# Nanobody design review: ribosomal protein uL11

The target is large ribosomal subunit protein uL11 from Methanospirillum hungatei JF-1.

Target sequence: MAEVVEVLVPGGKATAGPPLGPALGPLGINVKAVVDEINKKTASFNGMQVPVRVEVDEKKNFTISVGIPPTTALIMKEAGVEKGSGEPNTKIVGDVPLEAAVTIAKMKLDDMLSYDLKNAVKEVVGTCVSLGITVSGKKPKDMLKEIDSGAHDAVLVG

Starting nanobody, numbered sequentially along the chain: EVQLVESGGGLVQPGGSLRLSCAASGGTISDYTMGWFRQAPGKEREFVAAIYPAGGSTAYADSVKGRFTISADNSKNTAYLQMNSLKPEDTAVYYCAKAGSFGRRDWGQGTLVTVSS

Co-folded model of the target and the binder:
């Protein structure tokens, strides 16, 4: 029976400690070899939280798959911030252009619960609310109203 | 692989309430959108509710606004759907869903809610 572990790691900077060590140790595989392969495959992510899938077969061989980072990580990278706001309603920590939200939505469309680009963009903008990040200089809730009104439909074409 | 297990479904009379739970294992939910969908017999699966990452904004289908509340407890790795003022039209199998990272969404097996006198 193959075992599958899915974890978020800092790309290029994974270690044998948590979360990988505790997740992989019970499987009886060479954790260092897994970490080395993860870092090789995720080197271009420069520390951003990256989902990795480790599949271990009955012979203790492993396969590493790299997923698309969470929407929160992609937004923070675009805004140039390392963490979201602890007070998102009152303390703004960054801004992203709407065009960046569209790019993130296109990248993640197959992963999102929304099945069309407009709603996927709203999912990205809605996530900015929780992070304390404005969109093209506007509060995310105000940008959501503009999107709903059709004001940005030309940009929202895939 | 993330596994989602729904619970809390059952038979309830019109006007009643149920709380659905969606426990996740094999991965954390805190950085991902969680949602509820439902499928009545002979109908297409339809969106019910979503909660965005970081305990953030929520979205609801018009047919359930004001009656249903989605929430998440990241410390328990569990999403919830509180359903109040239930109507016979709410009868369906309810599915929990998690946004993915590998070109797929994760889905639960579903829990049946029947609203009938």
């Amino acid at each position: 029976m193959a075992e599958v572990v899915e974890v978020l790691v800092p790309g290029g900077k994974a270690t044998a400690g948590p979360p990988l060590g505790p997740a992989l140790g019970p499987l009886g595989i060479n954790v260092k070899a897994v970490v080395d392969e993860i870092n090789k495959k995720t080197a271009s992510f420069n520390g951003m939280q990256v989902p990795v899938r480790v599949e271990v077969d009955e012979k203790k061989n492993f396969t590493i798959s790299v997923g698309i980072p969470p929407t929160t990580a992609l937004i923070m990278k675009e805004a140039g911030v390392e963490k979201g706001s602890g007070e998102p309603n009152t303390k703004i920590v960054g801004d992203v252009p709407l065009e960046a939200a569209v790019t993130i939505a296109k990248m993640k469309l197959d992963d999102m619960l929304s099945y069309d680009l407009k709603n996927a963009v709203k999912e990205v903008v809605g996530t900015c609310v929780s992070l304390g990040i404005t969109v093209s200089g506007k509060k995310p809730k105000d940008m959501l109203k503009e999107i709903d009104s059709g004001a940005h439909d030309a940009v929202l074409v895939g | 692989e993330v596994q989602l297990v729904e619970s809390g479904g059952g038979l309830v009379q019109p006007g009643g309430s149920l709380r659905l739970s969606c426990a996740a294992s094999g991965g954390t939910i805190s950085d991902y959108t969680m949602g509820w969908f439902r499928q009545a017999p002979g109908k297409e699966r339809e969106f019910v509710a979503a909660i965005y990452p970081a305990g953030g904004s929520t979205a609801y289908a018009d047919s359930v606004k004001g009656r249903f509340t989605i929430s998440a407890d990241n410390s328990k790795n569990t999403a919830y759907l509180q359903m109040n003022s239930l109507k016979p039209e709410d009868t369906a199998v309810y599915y929990c869903a998690k946004a993915g990272s590998f070109g797929r969404r994760d889905w639960g097996q579903g829990t049946l809610v029947t609203v009938s006198s």

All structures, and all verdicts on whether binding rises, falls or holds, are computed rather than measured.

## Thr33Gln/Tyr52Phe

Swapped into the starting design, Thr33Gln/Tyr52Phe is predicted to boost binding. In CDR1, Thr33 hydrogen-bonds to target Glu123; the longer Gln33 instead bonds to the target's Asn119 and the backbone of Leu113 and Ser114. In CDR2, Phe52 keeps the tyrosine's contact with Glu123 and trades target Gly126 for the hydrophobic Met112.

The pose shifts, bringing binder Phe47 against Ser114 and Ala50 against Leu113, so neither mutation can take sole credit. This variant becomes the current lead.

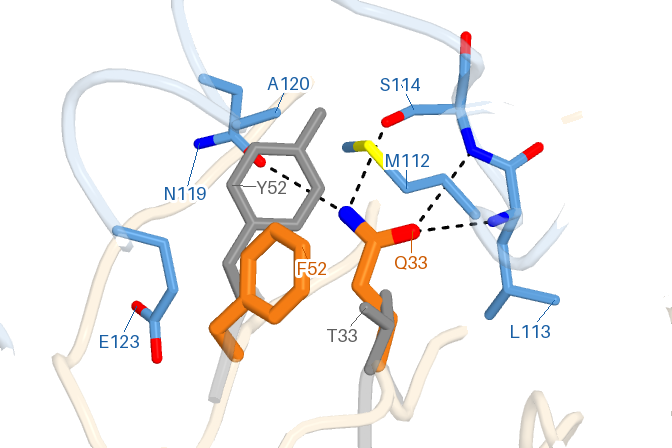
Thr33Gln/Tyr52Phe near target Met112, Leu113, Asn119 and Glu123, with the old binder laid onto the new pose, old side chains gray, new ones orange and target residues blue. In every panel, a dashed line is a polar contact in that particular model; the text goes by what most predictions agree on, which may be fewer bonds.

## Ser101Thr

Ser101Thr, applied to the current lead, yields a looser binder in the prediction. Ser101 in CDR3 rests against target Pro51, whereas threonine only grazes Pro51 and Asp111. The branched side chain may fit this loop less well, and a salt bridge gained between binder Arg104 and target Glu6 does not compensate. Serine stays.

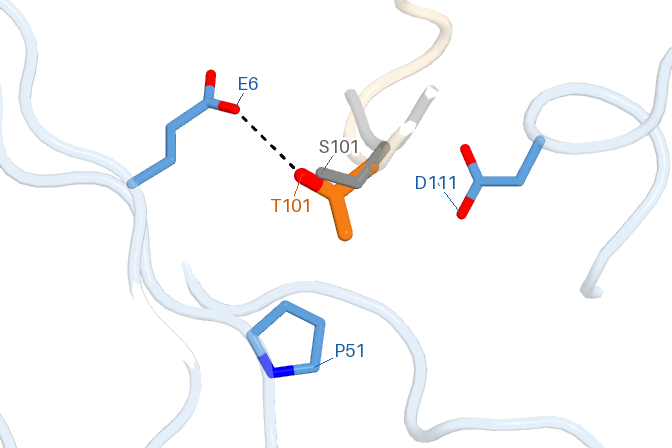
Ser101Thr beside target Glu6, Pro51 and Asp111.

## Ala59Thr/Gly103Lys

Ala59Thr/Gly103Lys against the current lead: the predicted advantage goes to the variant. In CDR2, Thr59 keeps alanine's contact with target Asn119, and its hydroxyl adds a hydrogen bond to Asp116. In CDR3, Lys103 preserves glycine's backbone bond to target Asp111 and lays a positive side chain along Asp110. Both suit this acidic surface, and both are carried forward.

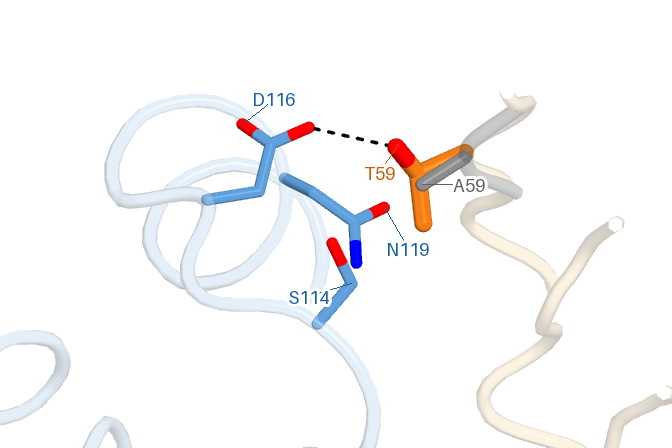
Ala59Thr near target Ser114, Asp116 and Asn119.

## Gly55Thr/Ser57Asn/Gly100Arg

Introduced together, Gly55Thr/Ser57Asn/Gly100Arg is expected to strengthen binding. In CDR2, Gly55 reaches target Glu123 through its backbone, while Thr55 bonds through its side chain and nestles against it. Asn57 retains serine's bonds to target Asn119 and adds one to Glu123. Arg100 in CDR3, like the glycine before it, makes only marginal contact.

Better hydrogen bonding around Glu123 plausibly outweighs the loss of binder Asp31's links to target Thr71 and Lys108, though the mutations are not separated. All three join the current lead.

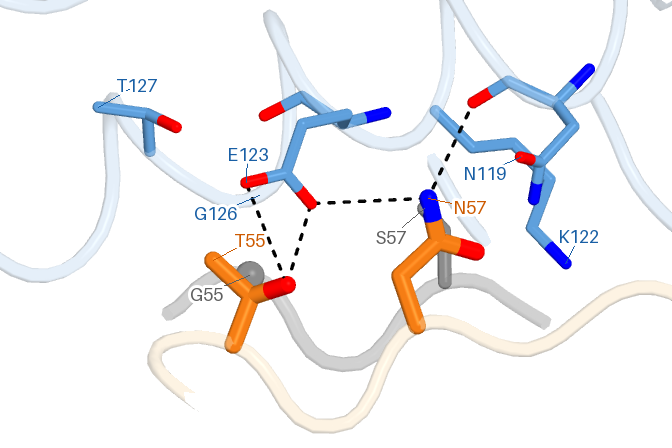
Ser57Asn and Gly55Thr near target Asn119, Lys122 and Glu123.

## Phe52Leu/Arg100Lys

Phe52Leu/Arg100Lys yields a much looser binder by computation. Phe52 spans target Met112 and Glu123, but leucine reaches only Glu123. Binder Thr55 also lets go of Glu123, and Asn57 loses its bond to the Asn119 backbone. Position 100 is peripheral with either side chain, so the missing ring, which may brace CDR2, is the likelier cause. The pair is dropped.

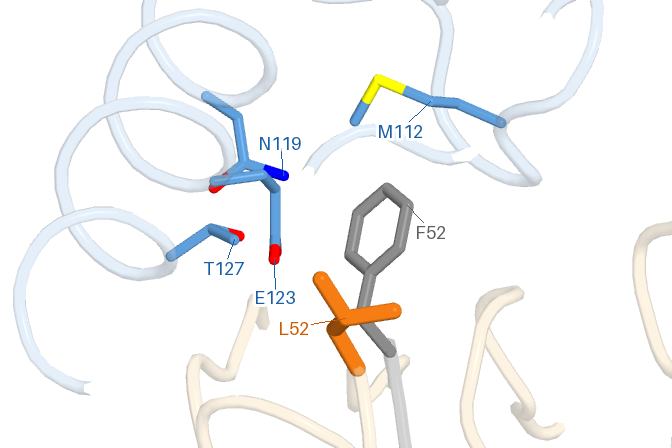
Phe52Leu near target Met112, Asn119 and Glu123.

## Met34Ile/Arg104Tyr

Met34Ile/Arg104Tyr versus the current lead: predicted binding heavily favors the lead, which is retained. Met34 in CDR1 only brushes target Leu113. Arg104 forms a salt bridge with target Glu6, despite lying near the like-charged Arg53, and neutral tyrosine cannot replace that pairing. The variant has no reliable modelled pose, so lost charge and disturbed packing beneath CDR1 both remain possible explanations.

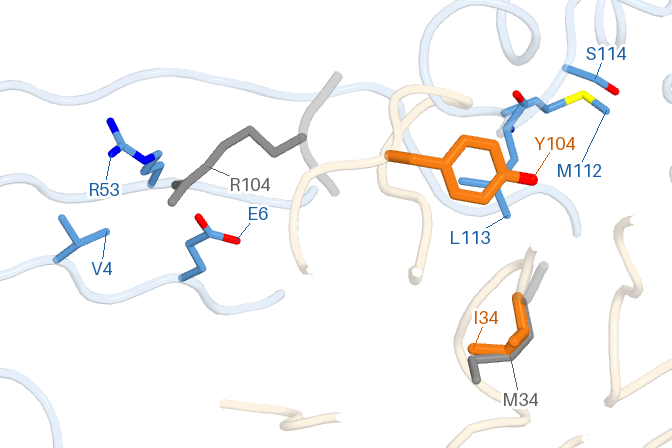
Arg104Tyr and Met34Ile laid onto the earlier pose, near target Glu6, Arg53 and Leu113.

## Gly35Tyr/Ala97Met

Placed in the current lead, Gly35Tyr/Ala97Met is predicted to impair binding severely. Both original residues border target Leu113, Gly35 loosely and Ala97 in direct contact. The variant cannot be placed with confidence, but the larger side chains probably fill the space that the leucine needs. Neither is kept.

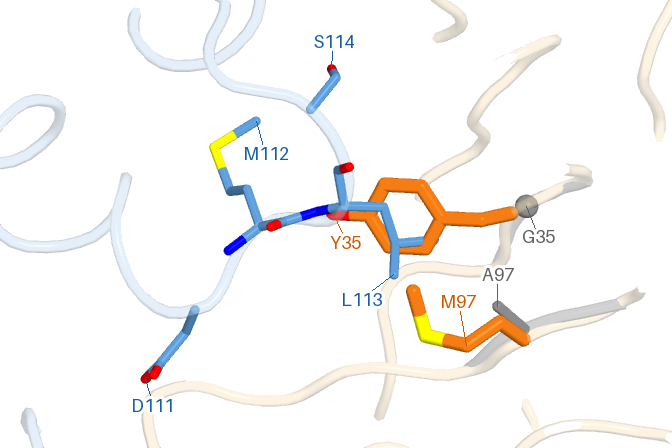
Gly35Tyr/Ala97Met laid onto the earlier pose, near target Met112, Leu113 and Ser114.

## Asn57Leu/Ala99Met/Phe102Leu

Asn57Leu/Ala99Met/Phe102Leu gives a far weaker predicted binder, with no dependable pose. Leucine cannot make Asn57's side-chain bonds to target Asn119 and Glu123. Methionine adds bulk where Ala99 meets target Leu113. Phe102 covers a broad target patch formed by Glu6, Pro51 to Arg53 and Ser65 to Gly67, which leucine would probably cover less fully. Any of these could contribute, and all are discarded.

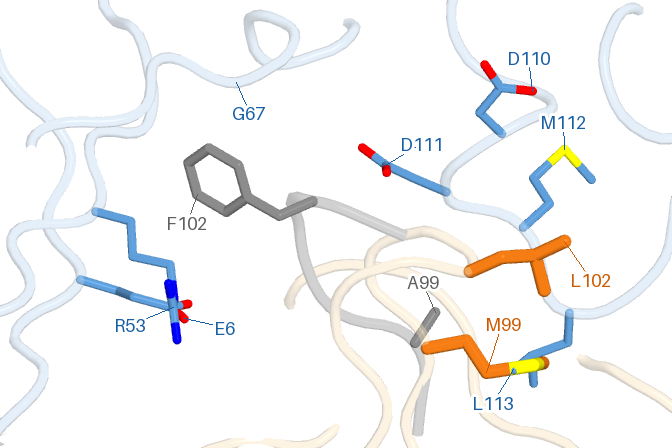
Phe102Leu and Ala99Met laid onto the earlier pose, near target Glu6, Arg53, Gly67 and Leu113.

## Asn57Pro/Ser101Pro

Asn57Pro/Ser101Pro against the current lead is roughly a tie in predicted binding. Pro57 gives up the bonds to target Asn119 and Glu123 and leans on Lys122, while binder Thr55 loses Glu123. Pro101 sits more firmly against target Pro51 than serine does, and binder Tyr32 and Gln33 gain contact with Met112.

New packing may offset the lost bonds, which suggests that Asn57 is replaceable. The lead is unchanged.

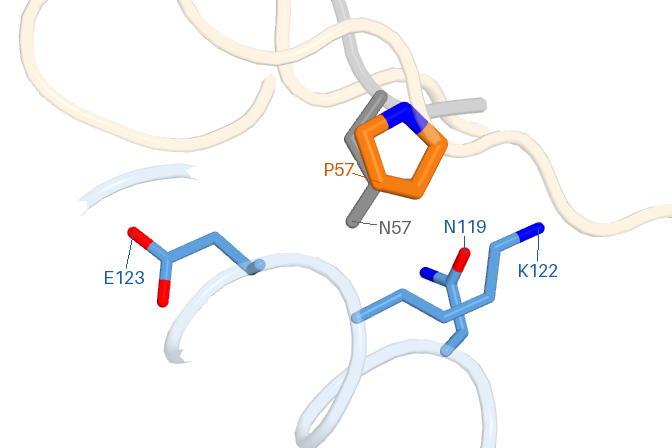
Asn57Pro near target Asn119, Lys122 and Glu123.

## Gln33Glu/Arg105Thr

In the current lead, Gln33Glu/Arg105Thr is computed to reduce binding. Glu33 keeps the bond to the target's Leu113 backbone and adds one to Ser114, but brings negative charge toward an acidic region. Arg105 in CDR3 bonds to the backbone of Met112 and Leu113, whereas the short threonine scarcely reaches Leu113. Binder Thr59 also loses target Asp116. Either charge or reach could explain the decline, and the variant is set aside.

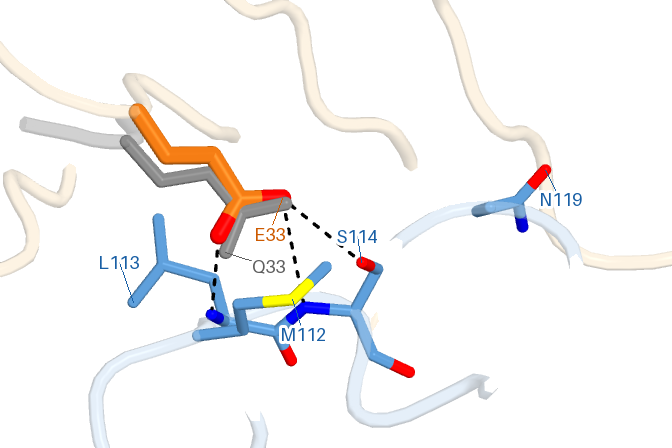
Gln33Glu near target Met112, Leu113 and Ser114.

## Lys98Arg/Ser101Ala/Arg104Pro

Lys98Arg/Ser101Ala/Arg104Pro, all in CDR3, yields a much looser binder in the model. Lys98 has only slight contact with target Leu113, as does Ser101 with Pro51 and Asp111. Proline at 104 removes the charge that pairs with target Glu6 and restricts the loop's backbone. That makes it a plausible cause, but no trustworthy pose is available to check. The lead stands.

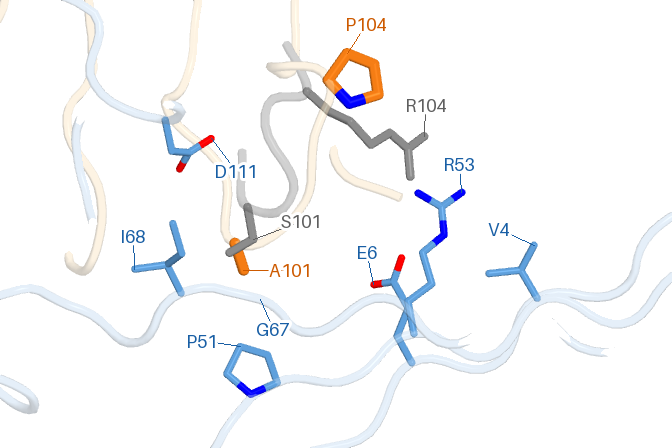
Ser101Ala and Arg104Pro near target Glu6, Pro51, Arg53 and Asp111.

## Lys103Gly

Lys103Gly compared with the current lead: predicted binding is about level. Restoring glycine removes the packing and salt bridge with target Asp110 but preserves the backbone bond to Asp111. The side chain therefore seems dispensable, hinting that Thr59 supplied the earlier gain from Ala59Thr/Gly103Lys. The lead keeps its lysine.

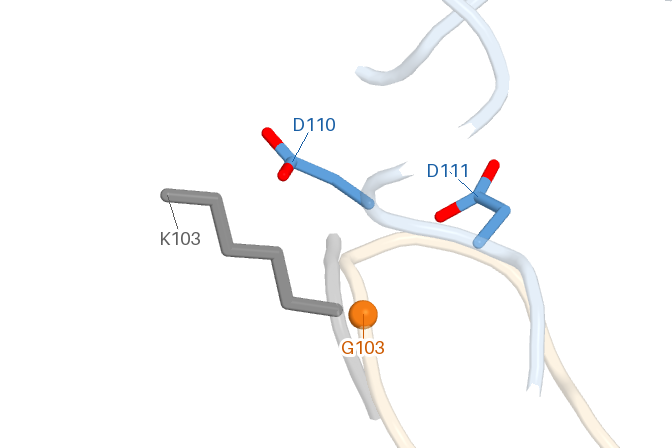
Lys103Gly beside target Asp110 and Asp111.

## Gln33Lys

Swapped into the current lead, Gln33Lys sharply impairs predicted binding and leaves the pose uncertain. Gln33 lies against target Leu113 and hydrogen-bonds to its backbone. Lysine is longer and charged, and may be hard to accommodate beside that hydrophobic side chain. Positive charge is apparently not useful everywhere near this acidic surface. Glutamine is retained.

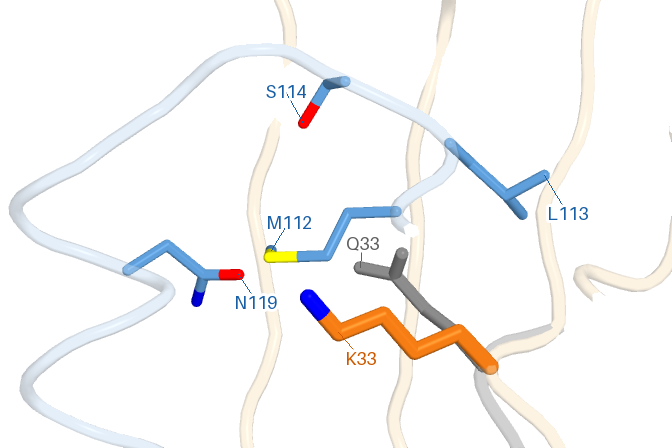
Gln33Lys laid onto the earlier pose, near target Met112, Leu113 and Asn119.

## Tyr32Gly

Tyr32Gly, applied to the current lead, yields a binder predicted to be tighter. Neither residue at this CDR1 position touches the target consistently. Elsewhere, binder Phe47 gains contact with target Leu113 and Ala97 loses it. These contacts do not explain the gain, although glycine might let the loop settle differently. The variant becomes the current lead.

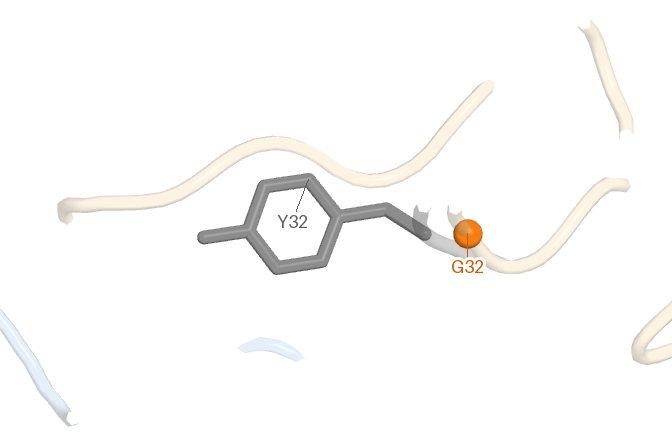
Tyr32Gly, with no target residue close enough to be drawn.

## Phe52Val/Thr58Ser/Arg105Thr

Phe52Val/Thr58Ser/Arg105Thr versus the current lead: a large predicted advantage to the lead. Val52 keeps target Glu123 but loses Met112, and Thr105 forfeits arginine's bonds to the Met112 and Leu113 backbone. Ser58 in CDR2 preserves threonine's backbone bond to target Asn119. Binder Phe47 and Ala50 also come away from Leu113, so a loosened hold on this target loop is the likely problem. The mutations are not adopted.

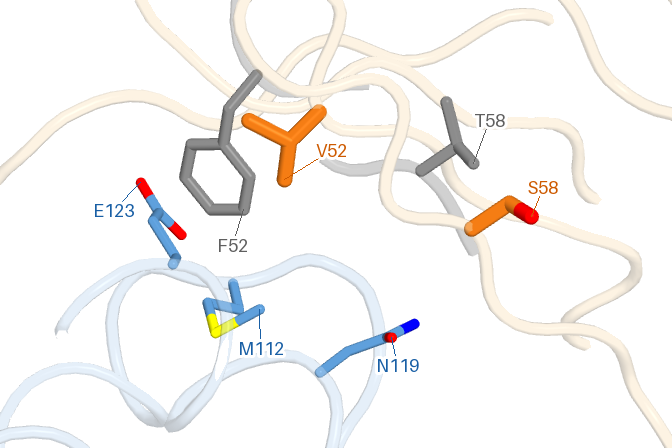
Phe52Val and Thr58Ser near target Met112, Asn119 and Glu123.

## Phe52Leu/Lys103Arg

Added to the current lead, Phe52Leu/Lys103Arg is expected to weaken binding greatly. Arg103 keeps lysine's contacts and forms a salt bridge with target Asp110. Leu52, however, loses both Met112 and Glu123 and merely skims target Thr127, while binder Thr55 and Asn57 again shed hydrogen bonds. Since position 103 tolerates even glycine, the lost ring is the stronger suspect. The variant is rejected.

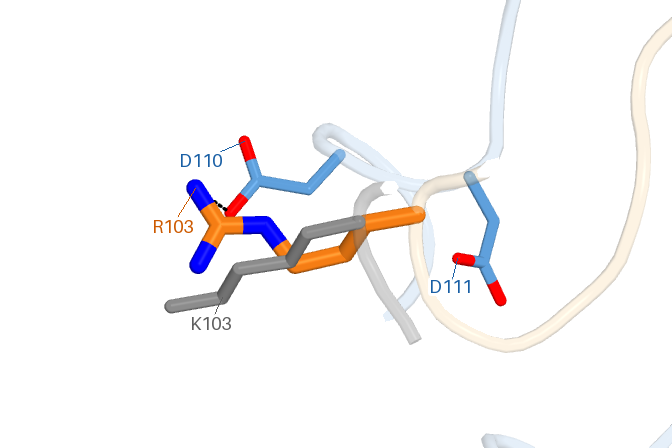
Lys103Arg beside target Asp110 and Asp111.

## The final design

The best design overall carries Tyr32Gly/Thr33Gln/Tyr52Phe/Gly55Thr/Ser57Asn/Ala59Thr/Gly100Arg/Gly103Lys. It is predicted to bind far better than the starting nanobody, with a confidently modelled interface.

Final sequence: EVQLVESGGGLVQPGGSLRLSCAASGGTISDGQMGWFRQAPGKEREFVAAIFPATGNTTYADSVKGRFTISADNSKNTAYLQMNSLKPEDTAVYYCAKARSFKRRDWGQGTLVTVSS

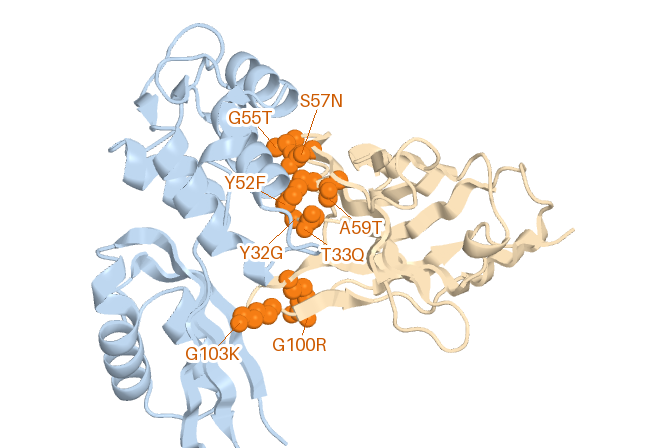
The whole final complex, with the target pale blue, the binder pale orange and side chains that differ from the start as orange spheres.

## What the predictions favor

The interface centers on the target's Met112 to Ser114 loop. Binder Phe37, Phe47, Ala50 and Ala99 surround Leu113, while Gln33 and Arg105 bond to the loop's backbone. The predictions favor a neutral amide at 33, arginine's reach at 105 and small residues at 35, 97 and 99. Lysine at 33 is costly on its own; the evidence against bulk comes from combined mutations.

Along the target helix bearing Asn119 and Glu123, they favor phenylalanine at binder position 52, with short hydrogen-bonding side chains at 55 and 57, and threonine at 59 to reach Asp116. Every variant with a smaller aliphatic residue at 52 fares much worse, although each carries other mutations. Position 57 appears more flexible.

In CDR3, the favored arrangement has Phe102 over the target's strands, with Arg100 and Arg104 pairing with Glu6 in the final model, though none is tested alone. Position 103 seems to need no side chain for its bond to target Asp111. Threonine at 101 is best avoided. Outside the direct contacts, glycine is favored over tyrosine at CDR1 position 32, for reasons the models leave open.